Target, the flavodoxin-like domain of coenzyme F420H(2) oxidase from Methanothermobacter thermautotrophicus: VTVIYDTMHHSTAMMAHAIAEGAMSEGADVRVYYLHEDDRSEIVKDILDSHAIALGAPAIYDEPYPSVGDLLMYLRGLKFNRTGQRRAMVFGSMGGRGGATGTMQKLLADAGFDVMEADEIYYVPNNEELDACFEAGRRLA

Starting design, a 66-residue minibinder: SAEEAAEAAKEEFLRVAEELIKETGTLTPKGVKRLIKAAGKDPKKAPAFYKKMAEKYRNRLEKLRQ

Predicted structure:
């Protein structure tokens, strides 16, 4: 499982780590990447080696956060997940119905991921929302 | 014994987790509690799980301290 996020605040990072912890509790090997600081070539390599990914962004725009959008365009252009075997989820502090969330899910589907239906996108996560992230990570594993 | 190994691994995990909580805003005591509960569901795998989590948390600490 590969968890990738970009953020301006702690909230998306908290969600990313909760998802990762949930997946690890089911025995999955999990890598967490902060897209702003980590090497994109390494991130893409781990995505290729993963059966599932989680992608997170802050809720600032109707469009995906720029670094996340760039990654999504790259993944879509490659179409490396042709069979839909790899699962994907979207998370972040943008709400479950925000335009950016829907756009991210669509782009992941276009890249060939089997996108999980998700309603766990929150502005600033409380303990119950972090519990939901943990449970989503368990299902993603 | 397997119980002794699990308890030792849990203690090391808790030590590292406590340090990480103090140093980051992205790990909370409740998050640690969720992991302990999950580990308890499969006692045979708990020692390996705690060791793996401790290593992940140590790496996060190292990055934060750079």
């Amino acid at each position: 499982v590969t968890v990738i996020y970009d953020t301006m605040h702690h909230s998306t990072a908290m969600m990313a780590h909760a998802i990762a912890e949930g997946a690890m509790s089911e025995g999955a090997d999990v890598r967490v990447y902060y897209l702003h600081e980590d090497d994109r070539s390494e991130i893409v390599k781990d995505i290729l080696d993963s059966h599932a990914i989680a992608l997170g962004a802050p809720a600032i725009y109707d469009e995906p956060y720029p670094s996340v959008g760039d990654l999504l365009m790259y993944l879509r252009g490659l179409k490396f997940n042709r069979t839909g075997q790899r699962r994907a989820m979207v998370f972040g502090s943008m709400g479950g119905r925000g335009g950016a969330t829907g756009t991210m899910q669509k782009l992941l589907a276009d890249a060939g991921f089997d996108v999980m239906e998700a309603d766990e996108i929150y502005y600033v996560p409380n303990n119950e929302e972090l519990d939901a992230c943990f449970e989503a990570g368990r299902r993603l594993a | 014994s397997a119980e002794e190994a699990a308890e030792a691994a849990k203690e090391e995990f808790l030590r590292v987790a406590e340090e990480l909580i103090k140093e980051t805003g992205t790990l909370t005591p409740k998050g640690v509690k969720r992991l302990i509960k999950a580990a308890g569901k499969d006692p045979k795998k708990a020692p390996a799980f705690y060791k793996k989590m401790a290593e992940k948390y140590r790496n996060r600490l190292e990055k934060l301290r750079q």

All structures and effects on binding described here came from computation, not measurement.

The first mutant was G31R/L35I/F49I. In binder helix 2, G31 had grazed target E21 and L35 had rested against it, while F49 in helix 3 had lain on target M24 and S25. The predicted effect on binding was slightly favorable, and the mutant became the template for further substitutions. The binder shifted: its R31 formed salt bridges with target E21 and D131, R31 and I35 met target F134, and I49 covered target S25 and G27. Arginine plausibly suited this mix of acidic and aromatic side chains, though its contribution was not isolated.

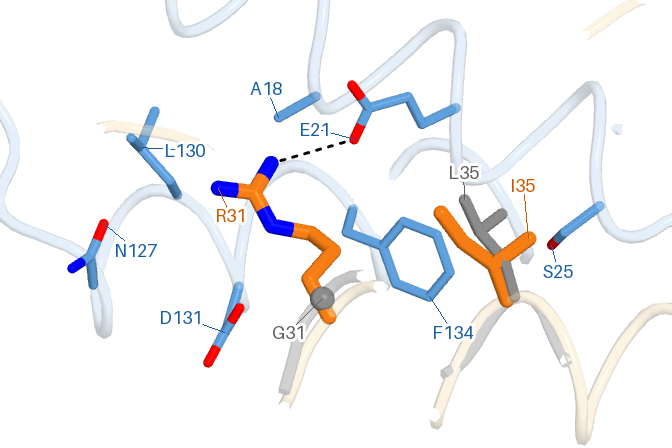
G31R/L35I near target E21, D131 and F134, with the old binder laid onto the new pose, old side chains in gray, new ones in orange and target residues in blue. The close-ups each come from a single predicted structure, whose polar contacts are dashed; only those that persist from model to model count as bonds in the text.

K52Q replaced a helix 3 lysine that had formed a salt bridge with target D29. Under this substitution, predicted affinity went up slightly, and it was carried forward. Binder Q52 lay against target M24 and D29 and hydrogen-bonded to the target backbone at A28 and V30. An amide can both donate and accept hydrogen bonds, which may have outweighed the lost charge pair.

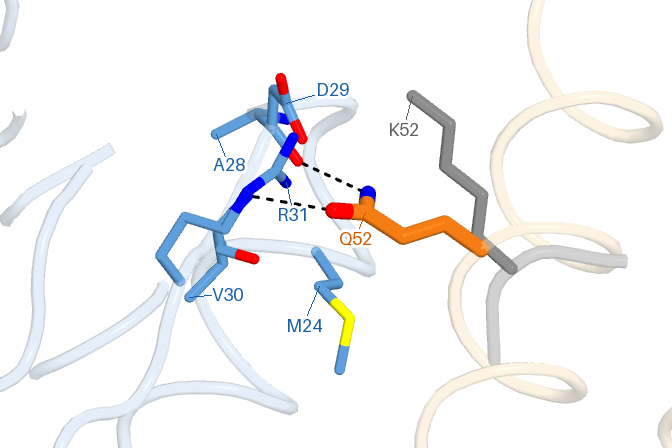
K52Q beside target M24, A28, D29 and V30.

A48K/M53I altered helix 3, where A48 had made no lasting contact and M53 had touched target E21, M24 and S25. With the pair in place, binding was expected to be comparable, so the template was kept. Binder K48 reached target D29 and the backbone of G27, but I53 retained only target M24, and binder K56 traded its hydrogen bond to target V30 for one to H17. Gains and losses may have cancelled.

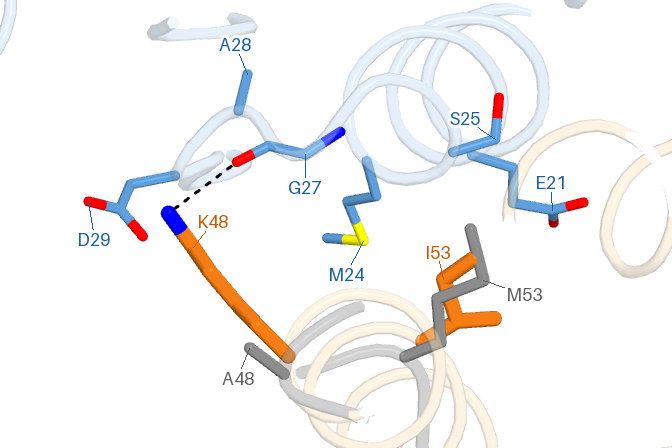
A48K/M53I with target E21, M24, S25, G27 and D29.

D42K/A48K placed lysines at a loop position and a helix 3 position, neither of which had steadily engaged the target. The computed effect on binding was favorable, and this became the template. Binder K42 formed a salt bridge with target E26, while K48 again paired with target D29 and hydrogen-bonded to the backbone of G27. Positive charge probably complemented this acidic stretch, although neither lysine was tested alone.

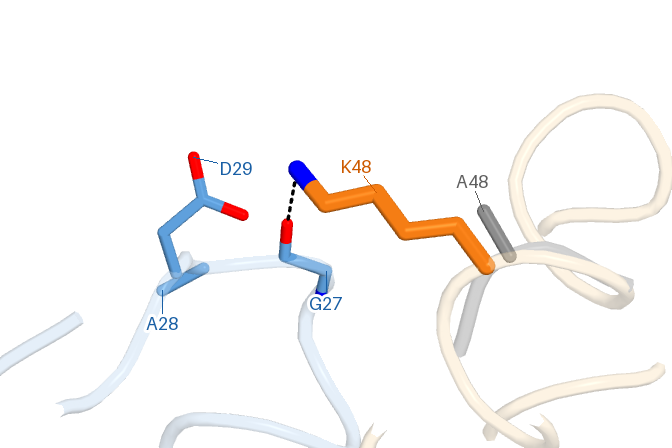
A48K next to target G27, A28 and D29.

R31G/I35L/K56F combined two reversions in helix 2 with an aromatic substitution in helix 3. Binder R31 had bridged target E21 and D131 and, like I35, touched target F134; K56 had contacted target M24 and the backbone of V30. Under these substitutions, predicted affinity fell steeply, and they were dropped. The binder could not be placed reliably, so no new contacts could be assigned. Loss of the helix 2 contacts, the bulk of phenylalanine, or both could have been responsible.

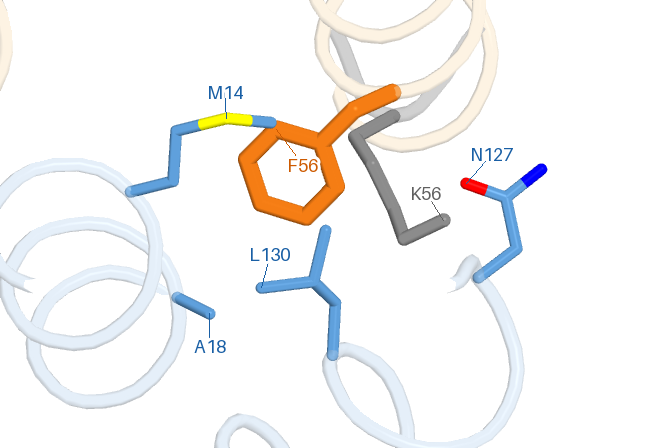
K56F with target M14, A18, N127 and L130, the old binder laid onto the new pose.

M53I/K56S shortened two helix 3 side chains. M53 had spanned target E21, M24 and S25, and K56 had touched target M24 and hydrogen-bonded to the backbone of V30. With both replaced, binding was predicted to be better, and the mutant became the template. Each new residue touched only target M24. Elsewhere, the backbone of binder G25 hydrogen-bonded to target N127, binder R31 reached target L130, and binder K42 hydrogen-bonded to the backbone of target E26. The shorter pair may have let the binder settle more snugly.

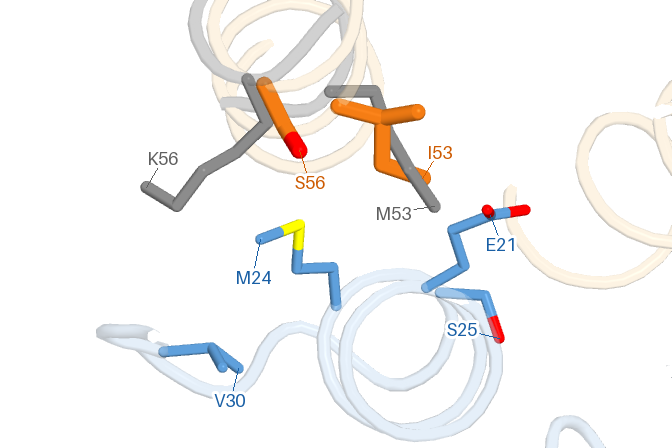
M53I/K56S facing target E21, M24, S25 and V30.

Y57N replaced the helix 3 tyrosine that had both leaned on target E21 and hydrogen-bonded to it. The modelled effect on binding was detrimental, so tyrosine stayed. Binder N57 hardly reached target E21, suggesting that asparagine was too short to stand in for the ring and its hydroxyl.

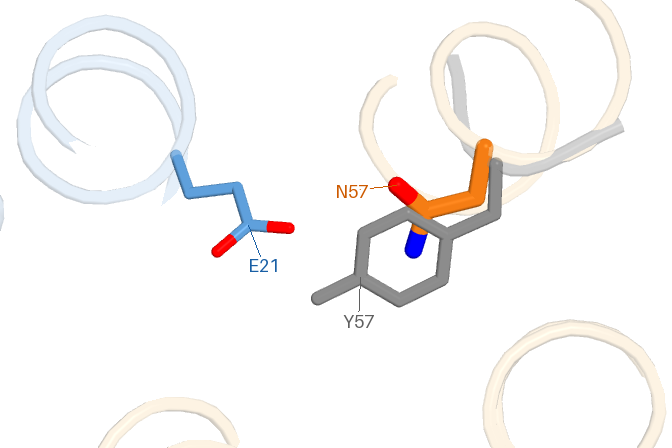
Y57N opposite target E21.

E3A/A5E/K33E changed two positions in helix 1 and one in helix 2, all without persistent target contacts. Under these substitutions, computed affinity rose slightly, and all three entered the template. The new residues did not engage the target either, so contacts did not explain the gain.

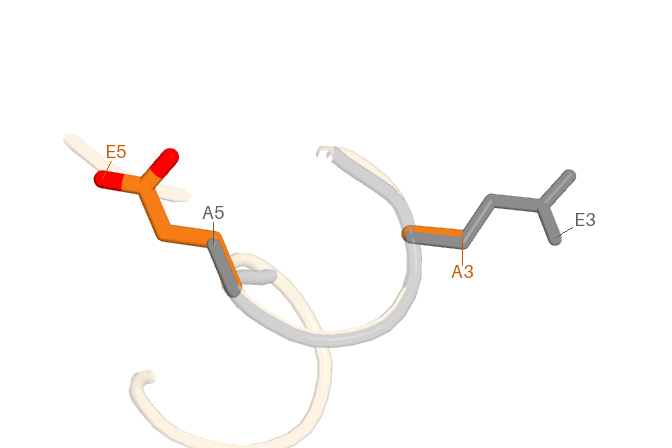
E3A/A5E, with no target residue close enough to draw.

In R34K/I53V/N59R, the old R34 in helix 2 had rested on target F134; in helix 3, I53 had touched target M24 and N59 had no regular partner. With these changes, binding was expected to be similar, and the template stood. Binder K34 kept target F134 and added a salt bridge to E135, while V53 still met target M24. The conservative replacements apparently preserved the packing, and the extra charge pair brought no evident net benefit.

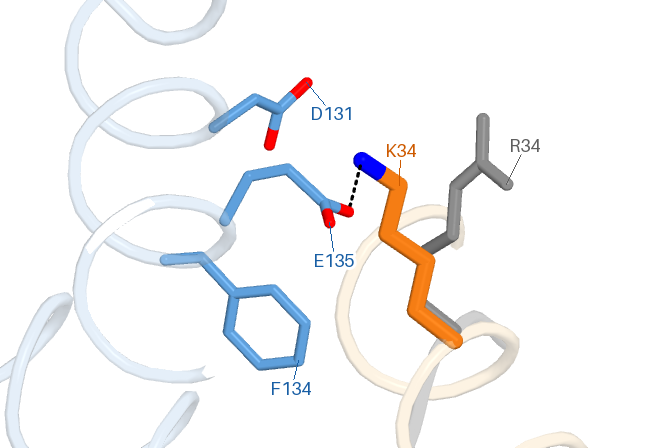
R34K alongside target D131, F134 and E135.

L20F/K22E altered two helix 1 residues that had no stable contact with the target. The predicted effect on binding was slightly detrimental, and the pair was not kept. Neither new residue engaged the target, but the following binder loop lost the hydrogen bond from G25 to target N127 and the packing of T26 against target M14 and L130. Binder K63 gained a salt bridge to target E37. The larger ring may have disturbed the loop, though it was not tested alone.

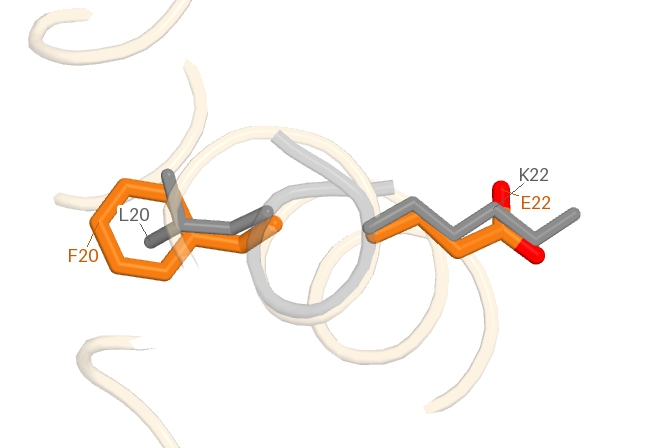
L20F/K22E, with no target residue near enough to show.

K22E/K30G paired the same helix 1 substitution with removal of a helix 2 lysine that had formed a salt bridge with target D131. Under this pair, modelled affinity held steady, leaving the template unchanged. Neither new residue held a target contact. Binder G25 lost its hydrogen bond to target N127, while binder R31 gained one to that residue's backbone. The lysine seemed dispensable, perhaps because R31 also paired with target D131.

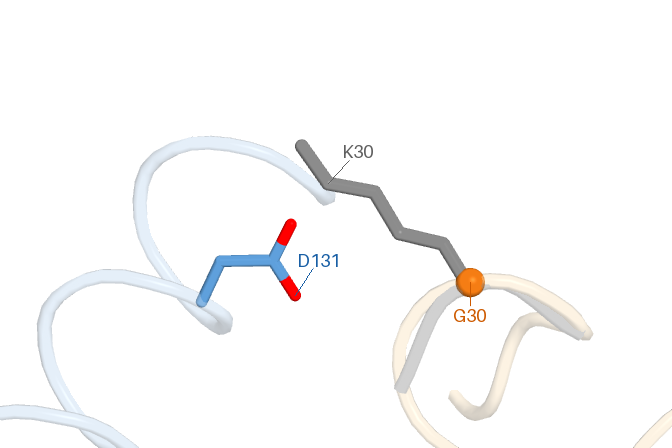
K30G near target D131.

K51E reversed the charge of a helix 3 residue with no consistent target partner. With this reversal, binding was predicted to be comparable, and it was not adopted. Binder E51 likewise found no partner, probably explaining the tolerance. Binder K63 gained a salt bridge to target E37, and S56 slipped off target M24.

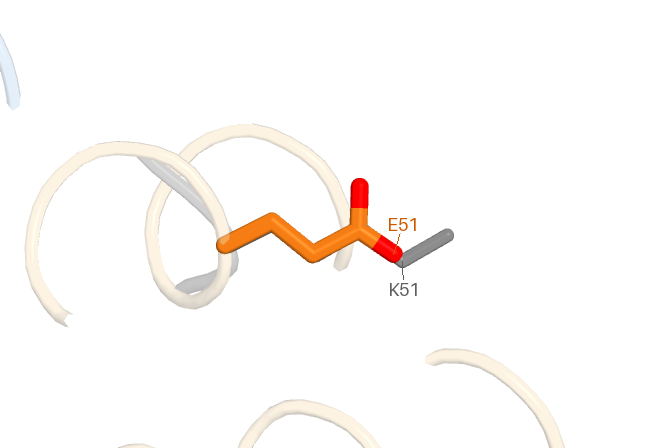
K51E, with no target residue within drawing range.

K30G/K42R/S56N changed three contacting residues: K30 had paired with target D131, loop residue K42 had held both the side chain and backbone of target E26, and S56 had touched target M24. The computed effect on binding was neutral, and the template was retained. Binder G30 gave up the salt bridge, whereas R42 and N56 reproduced their predecessors' contacts. Either long, basic side chain appeared to suit target E26.

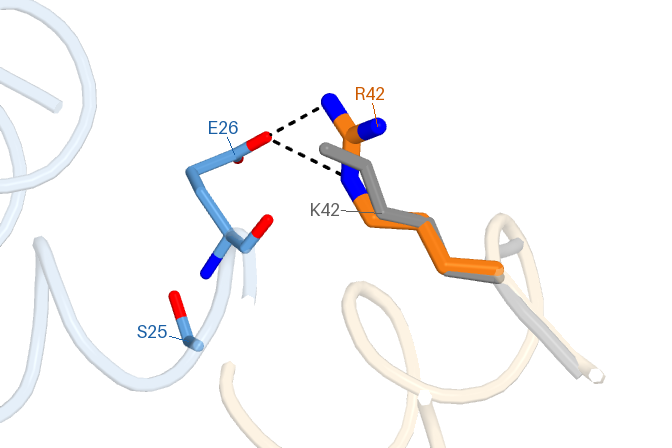
K42R beside target S25 and E26.

A8R/R34K replaced a helix 1 alanine with no sustained target contact and the helix 2 arginine that had lain on target F134. Under these substitutions, predicted affinity stayed level, and neither was kept. Binder R8 did not engage the target. As before, K34 touched target F134 and paired with E135 while binder K42 lost its packing against target E26, possibly an even trade.

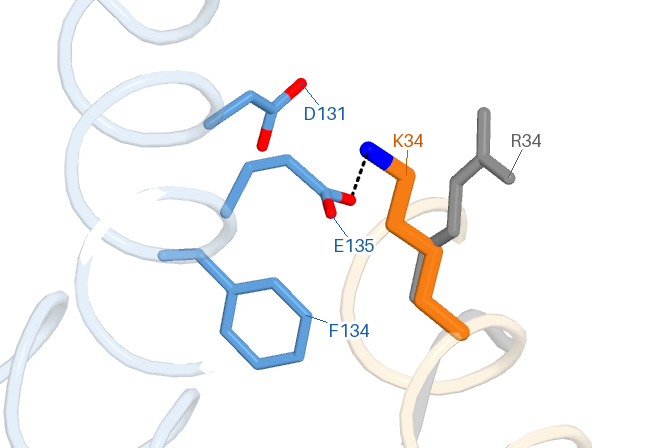
R34K with target D131, F134 and E135.

The best design overall carried E3A/A5E/G31R/K33E/L35I/D42K/A48K/F49I/K52Q/M53I/K56S. It was predicted to bind far better than the starting design, with moderate confidence in the modelled interface.

Final sequence: SAAEEAEAAKEEFLRVAEELIKETGTLTPKRVERIIKAAGKKPKKAPKIYKQIAESYRNRLEKLRQ

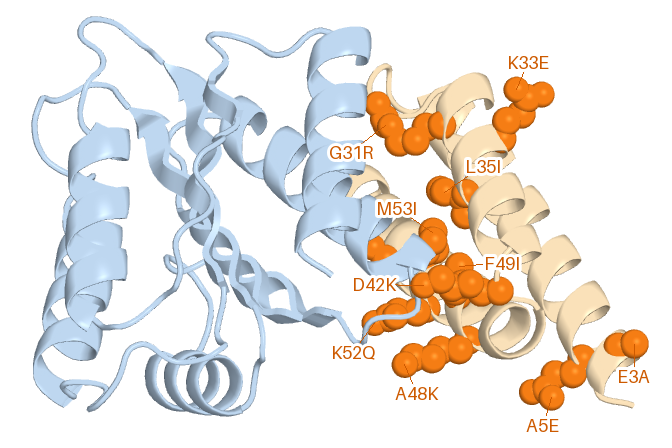
The whole final complex, with the target in pale blue, the binder in pale orange and side chains that differ from the start as orange spheres.

Taken together, the predictions favored a binder that gripped this target with helices 2 and 3 and nearby loops, although most substitutions were assessed in groups. On helix 2, they favored arginine at 31 against target L130, D131 and F134, with isoleucine at 35 and arginine or lysine at 34 also covering F134. Target E26 and D29 were matched by a basic residue at binder position 42 and lysine at 48. On helix 3, they also favored isoleucine at 49 over target S25 and G27, glutamine at 52 for the target backbone at A28 and V30, and a branched hydrophobic residue at 53 with a small polar one at 56 around target M24.

The predictions argued against shortening binder Y57, the partner of target E21, to asparagine, and strongly against combining the reversions at 31 and 35 with phenylalanine at 56. They mildly disfavored L20F/K22E, which loosened the contacts of the binder loop at G25 and T26. Additional salt bridges to target E135 or E37 came with no predicted net gain.